# Recognition of an actinomycete DUF3558 protein by a minibinder

The target is a DUF3558 domain-containing protein from Actinomycetes. Its site is made up of short stretches of strand and the loops around them, and its partner here is a minibinder of 64 residues.

Target sequence: MTGPRPSSMRTQLRRGAVAFVAVSLLAAAAGCGDSDPGLGADPGGGGGSDLALLDERGPCPRQLPEPAEDRGYGFGTDAPASDSPELPEVDRAWVCRYDAVDQAERNENGAYFRWERATRPAPIATRELSRLVEGVEALTPPAGDQACTADLGPRYLLVLATPEDRLVAASVDDYGCREVRLTADPWRGAPGETPAAGVPEGVLVGGEDLLSLLPRR

Starting binder sequence: MNKDYVYVIDIIFVYKGDELLIQLDFDPKKDRPEEPNEYKRYFGKLAAKDPDLKVIVHKKYEKR

Predicted complex (target, then binder):
Amino acid sequence: MTGPRPSSMRTQLRRGAVAFVAVSLLAAAAGCGDSDPGLGADPGGGGGSDLALLDERGPCPRQLPEPAEDRGYGFGTDAPASDSPELPEVDRAWVCRYDAVDQAERNENGAYFRWERATRPAPIATRELSRLVEGVEALTPPAGDQACTADLGPRYLLVLATPEDRLVAASVDDYGCREVRLTADPWRGAPGETPAAGVPEGVLVGGEDLLSLLPRR
Amino acid sequence: MNKDYVYVIDIIFVYKGDELLIQLDFDPKKDRPEEPNEYKRYFGKLAAKDPDLKVIVHKKYEKR
């Protein structure tokens, strides 16, 4: 079961790298203590289709909801979507950045990270909404094997509101395969796990083009 | 349809510049199921800090 590619120096370099990993876990998570520690989870304002109030907490939860069963080990669901999105009419949008908060060991759900909001919600100009909707509706189910970078980076949550104040959101990885996971309830449902009509569960591809449309800081 | 399938990581490549340094192959029949993601996490964090490192993850579609 050793690699069939002997052009790498040797499998033994992996052992050195593994030992290095065990030693260097120390530094990463502690430095980002600047998350607003306010009230932790934001219990108000939650609820997808019945959000009648967009109060001062805004459209973005402080943490992305955790999956009920984390098959992606903190990276999100790895189950492919079966359909492309068909969004309802929307008239407002926001974007929020989320940074991974690393954990030394997997949590109770099997995840290595929580995803904490790093920015206040940034409103999207009304003139950009149709392009964002088109960008989301252009996402497709994955169709085969993929090769992607694995440089860990932020996620961006695009939150869209209908005129009736129902929310739909798209979580876009700004790393790796640029995977996108939708949710019909960004306050209660982990990305990729809360479907509704036109809002598929699972992983979608095409996120690089969608990211290019987002105001990112 | 898609709930019967998942992506699994079967290979991780680590490059320094254009040179392949490490290739890790994972066999779901032999390796711990969490192991590919442990390496993805480790190398992904290194590549975030070192612009000369590039980590490529290959995923394959596999029936659950």

All structures and binding effects described here are computed rather than measured, and they may be mistaken.

In the starting model, the binder's third strand pairs with the target backbone from Gln146 to Ala150. Its helix lies across target Tyr73, Phe75 and Phe113, close to Asp102, and its first strand reaches target Asp78 and the loop around Gly144. Each design is made from the running best, which at first is the starting binder.

## The binder's strands

With Lys16→Arg, the predicted affinity of the binder for the target stays about where it was. Neither residue makes a lasting contact from this position in the first strand, and both are positively charged. The binder shifts and its Glu38 loses a hydrogen bond to target Tyr112, at no evident cost. The substitution is not kept.

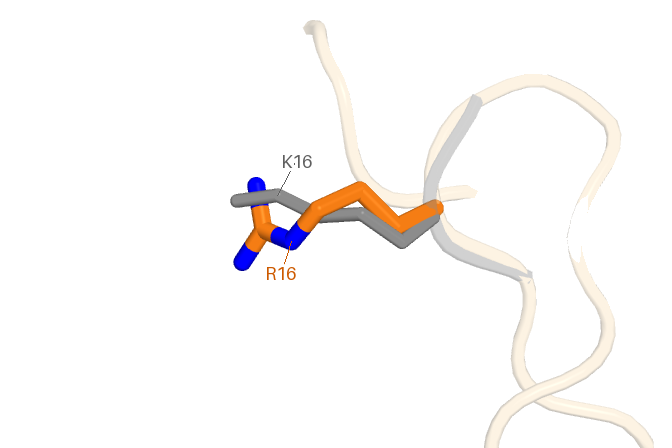
Lys16→Arg, with the old side chain in gray and the new in orange; target residues, blue in the close-ups, are too distant to appear here. In every panel, a dashed line is a polar contact in that particular model; a bond that most other predictions lack is treated as absent in the text.

The design with Val55→Tyr is predicted to bind about as strongly as the running best. In the third strand, either residue rests against target Ala150 and shares a backbone hydrogen bond with it. The larger ring finds no new partner, which may be why it adds nothing. Val55 stays.

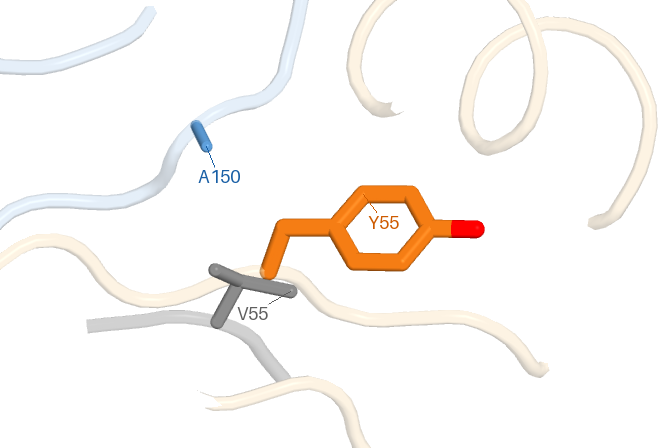
Val55→Tyr beside target Ala150.

As for Gln23→Glu together with Ile56→Val, predicted binding suffers. Beforehand, Gln23 in the second strand only grazes target Arg14, while Ile56 in the third lies against target Ala147 and Thr149. The new binder cannot be placed reliably on the target, so there are no contacts to compare. The added charge or the smaller hydrophobic side chain could be responsible, and both are dropped.

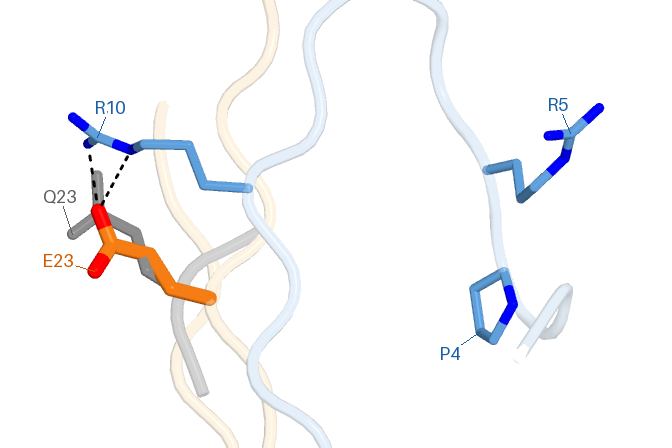
Gln23→Glu with target Pro4, Arg5 and Arg10.

## The helix, the second strand and the amino terminus

With Arg41→Phe, predicted affinity rises. The arginine in the binder's helix lies against target Phe75, Tyr112 and Phe113 and forms a salt bridge with Asp102. Phenylalanine keeps Phe75 and Phe113, gives up Tyr112 and the salt bridge, and reaches target Leu152.

This largely nonpolar patch probably suits an aromatic ring better than a charged group, which is costly to withdraw from water. The binder also resettles, bringing its Tyr5 against target Ala143 and its Glu38 against target Tyr73. This design becomes the running best.

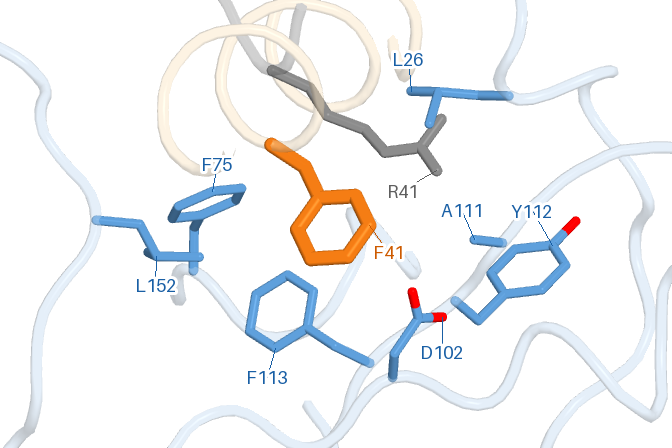
Arg41→Phe among target residues including Phe75, Asp102, Tyr112, Phe113 and Leu152.

The design with Leu21→Thr and Asp25→Glu is expected to bind more weakly than the running best. These second-strand positions previously have no stable partners. Now Thr21 pairs with the backbone of target Gln12, and Glu25 with that of target Ser7 and Ser8. Meanwhile binder Tyr5 and Tyr61 lose contact with target Ala143, and Tyr61 loses its backbone bond to target Gly144. The new bonds near the target's amino terminus apparently fail to repay the losses at the main site. Neither substitution is kept.

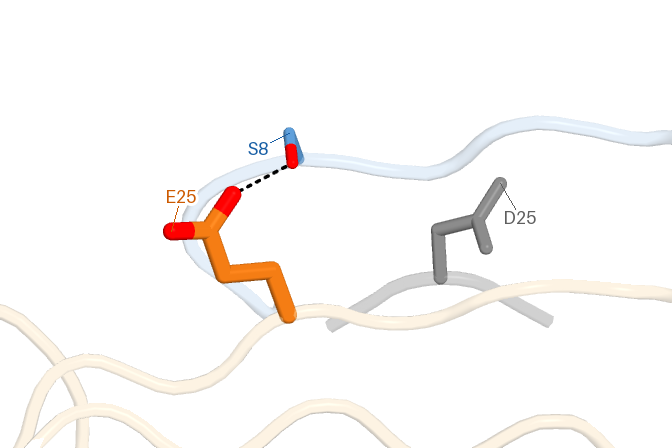
Asp25→Glu beside target Ser8, with the old binder laid over the new pose.

In the case of Met1→Asn, predicted binding is essentially unaffected. The binder's terminal methionine brushes target Ser82, Asp83 and Pro141, and asparagine brushes only Ser82. Contacts this light presumably offer little to lose, and the gains and losses elsewhere seem to balance. Met1 stays.

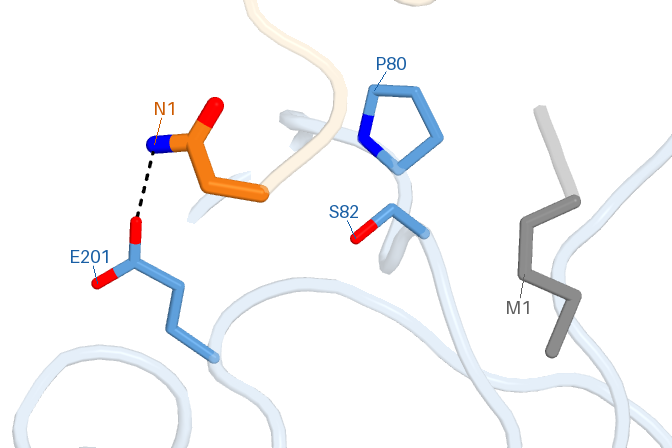
Met1→Asn with target Pro80, Ser82 and Glu201.

With Glu34→Asp, the computed affinity rises. Glutamate at this helix position only skims target Tyr73, whereas aspartate settles against target Arg71. The side chain is one methylene shorter with the same charge, which plausibly places its carboxylate better beside the positive arginine. Binder Asn2 also gains a hydrogen bond to the backbone of target Ala81. Asp34 joins Phe41 in the running best.

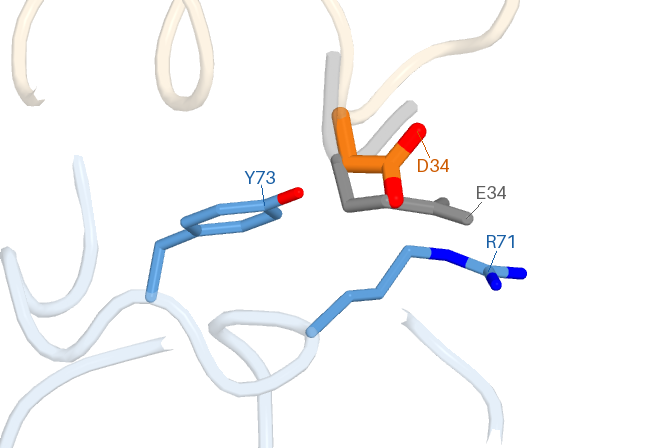
Glu34→Asp with target Arg71 and Tyr73.

## The rim of the interface and the helix backbone

The design with Ile9→Gly and Pro33→Asn is predicted to bind about as well as the running best. Position 9, in the first strand, has no persistent contact before or after. Asn33, in the loop leading into the helix, meets target Arg71 where proline had no partner, but binder Asn2 loses its bond to target Ala81. The contacts are redistributed without apparent gain, and the pair is not adopted.

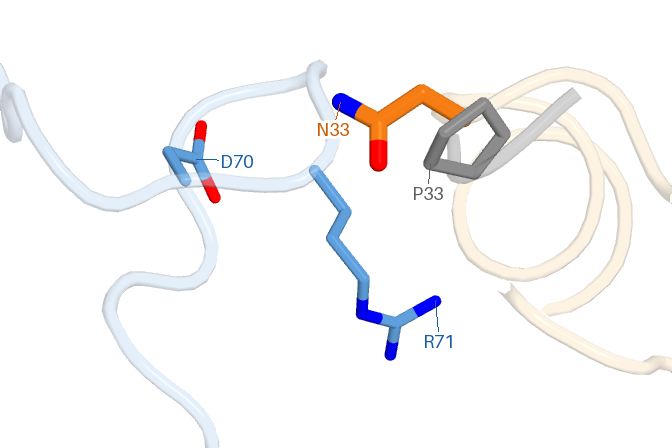
Pro33→Asn with target Asp70 and Arg71, with the old binder laid over the new pose.

When Ile9→Gly comes with Asp10→Gln, predicted binding improves. Gly9 still has no target partner, while Gln10 comes lightly into touch with target Asp78. Removing a negative charge near that aspartate may help, although Gln10 is not tested alone and the gain belongs to the pair. As the binder moves, its Tyr5 meets target Gly144, and its Tyr61 gains contact with target Gln146 and a hydrogen bond from its backbone to target Asp145. Both substitutions are carried forward.

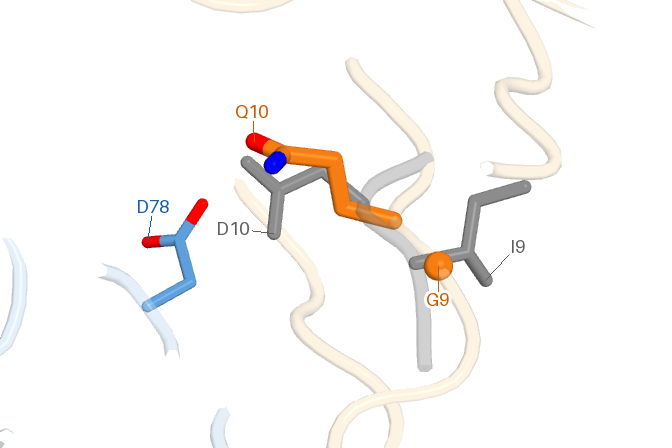
Ile9→Gly and Asp10→Gln with target Asp78.

With Asp31→Val, predicted affinity falls. Neither residue holds a contact with the target from this binder loop, so the contacts do not explain the loss. Aspartate often suits turns that a β-branched valine fits poorly, which makes a change in loop shape one possibility. Asp31 is retained.

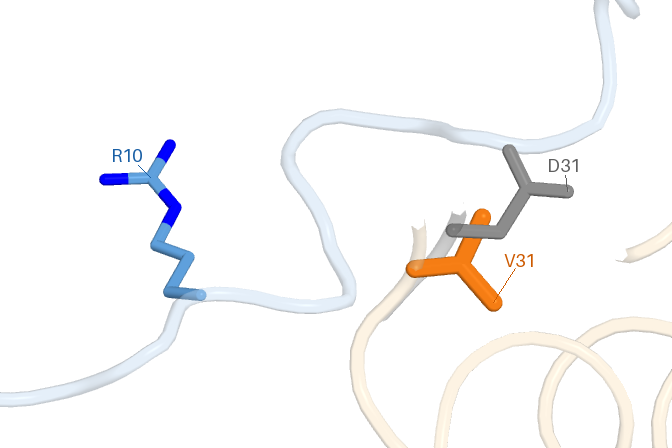
Asp31→Val with target Arg10.

Evaluated alone, Pro33→Asn gives a binder expected to match the running best. Proline and asparagine each make only glancing contact with target Asp70. The position seems to accept either residue, in keeping with the earlier paired design, and Pro33 remains.

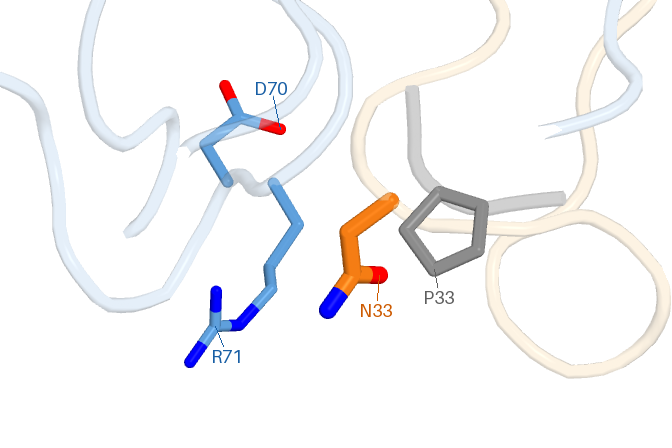
Pro33→Asn with target Asp70 and Arg71.

As for Leu24→Ala together with Gly44→Asn, modelled binding suffers. In the second strand, alanine loses the leucine's faint contact with target Thr11. In the helix, Gly44 shares a backbone hydrogen bond with target Leu152. Asn44 lacks that bond, instead bonding to the backbone of target Ala150 and leaning on Asp151, which binder Ala47 no longer reaches.

Glycine, having no side chain, may be what lets the two backbones approach so closely. The loss of Leu24 could also matter, however, and the effects cannot be separated. Both substitutions are dropped.

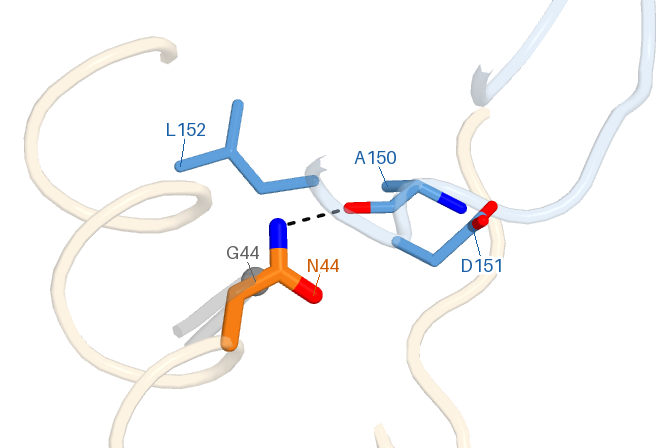
Gly44→Asn with target Ala150, Asp151 and Leu152.

With Pro28→Leu, predicted affinity rises. Neither residue has a stable contact with the target, so the effect is probably indirect. Removing proline's constraint on the backbone may let this loop and the start of the helix sit differently. In the new pose, binder Arg32 and Asp34 both lie against target Arg71, although this also brings two positive arginines together. Leu28 enters the running best.

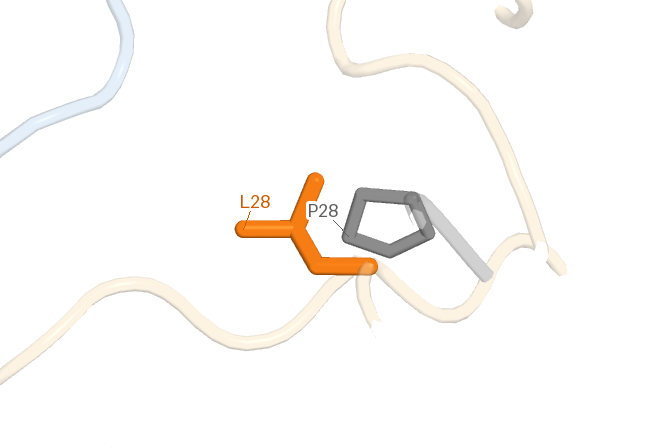
Pro28→Leu, with no target residue near enough to be drawn.

## The target loops around Gly144 and Asp78

The design with Tyr5→Phe is predicted to bind more weakly than the running best. Either ring, projecting from the first strand, covers target Ala143 and Gly144, so the local contacts do not show why the hydroxyl matters. Farther away, binder Asn37 loses its hydrogen bond to the backbone of target Tyr73, which suggests that a change in seating contributes. Tyr5 stays.

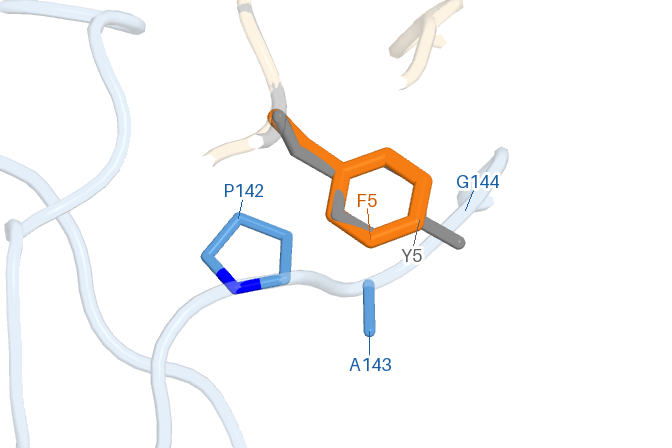
Tyr5→Phe with target Pro142, Ala143 and Gly144.

In the case of Tyr61→Met, predicted binding suffers greatly. Tyr61, in the third strand, nestles against target Pro80, Pro142, Gly144 and Gln146. Its side chain hydrogen-bonds to the backbone of target Asp78, and its own backbone bonds to target Asp145. Methionine keeps Pro142, Gly144 and the Asp145 bond but loses the rest. The tyrosine appears to bridge two target loops in a way that a flexible chain with no hydroxyl cannot. The substitution is discarded.

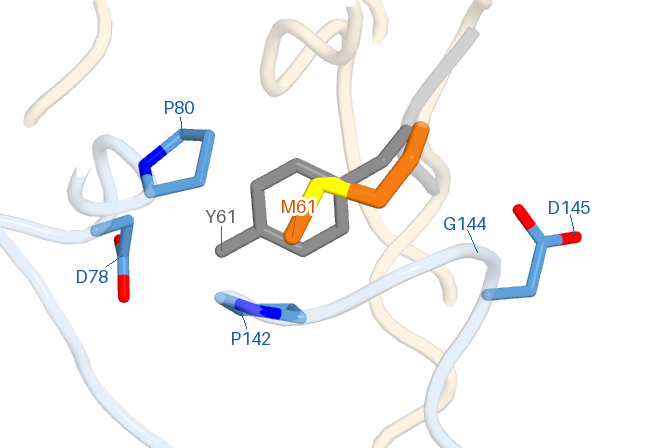
Tyr61→Met with target Asp78, Pro80, Pro142, Gly144 and Asp145.

With Tyr61→Val, the computed affinity falls steeply. The short side chain reaches only target Gly144, although the backbone bond to target Asp145 survives. Binder Tyr7 picks up contacts with target Pro80, Pro142 and Gln146 without making good the loss. Since both replacements are hydrophobic and preserve the backbone bond, the tyrosine's ring, its hydroxyl or both probably make the difference. Tyr61 is retained.

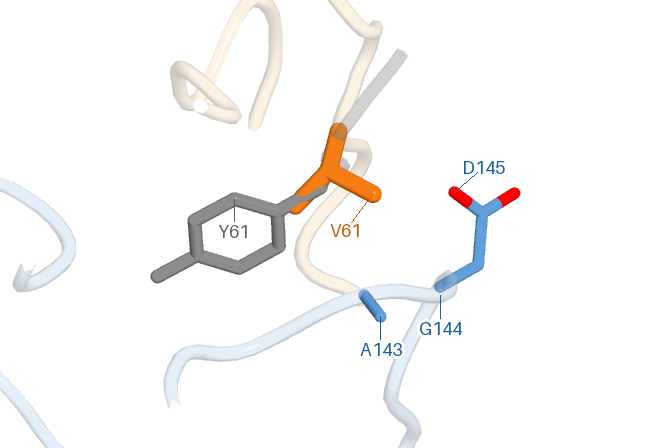
Tyr61→Val with target Ala143, Gly144 and Asp145.

The design with Lys59→Tyr is expected to bind less strongly than the running best. This third-strand lysine forms salt bridges with target Asp78 and Glu179, despite the nearby positive charge of target Arg181. Tyrosine keeps the backbone pairing with target Gln146 and lies against Asp78, Gln146 and Cys177, but it cannot form the salt bridges. Binder Asp34 also loses its salt bridge to target Arg71. Charge pairing seems to be worth more here than added surface, and Lys59 stays.

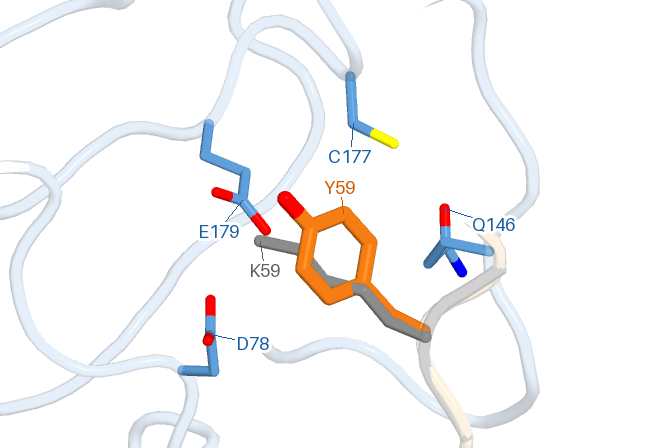
Lys59→Tyr with target Asp78, Gln146, Cys177 and Glu179.

## The interface as a whole

The best design overall carries Ile9→Gly, Asp10→Gln, Pro28→Leu, Glu34→Asp and Arg41→Phe. It is predicted to bind far better than the starting binder, and its interface is modelled with confidence.

Final binder sequence: MNKDYVYVGQIIFVYKGDELLIQLDFDLKKDRPDEPNEYKFYFGKLAAKDPDLKVIVHKKYEKR

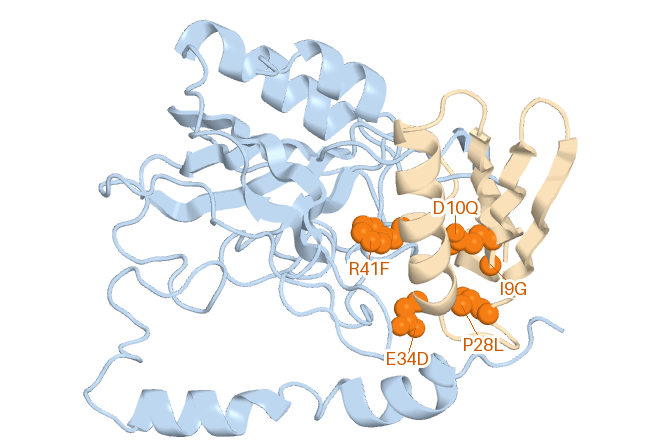
The final complex, with the target in pale blue, the binder in pale orange and the side chains that differ from the start as orange spheres.

The predictions favor a binder whose third strand pairs, through Val55, Val57 and Lys59, with the backbone of target Ala150, Cys148 and Gln146. On that strand they favor a positive side chain at position 59, between target Asp78 and Glu179, and above all a tyrosine at 61 to span the neighboring loops. Tyrosine is also preferred to phenylalanine at binder position 5.

On the helix, they favor an aromatic ring at 41 for the patch formed by target Tyr73, Phe75, Phe113 and Leu152, and a short acidic side chain at 34 beside target Arg71. Glycine is the safer choice at binder position 44, though the evidence comes from a paired substitution. Away from the main contacts, they favor binder Leu28, Asp31 and the combination of Gly9 with Gln10.

The changes to avoid, by the same predictions, are replacing Tyr61 with a nonaromatic hydrophobic residue, trading the charge of Lys59 for a ring, and gaining peripheral hydrogen bonds at the expense of contact with the target loop around Gly144.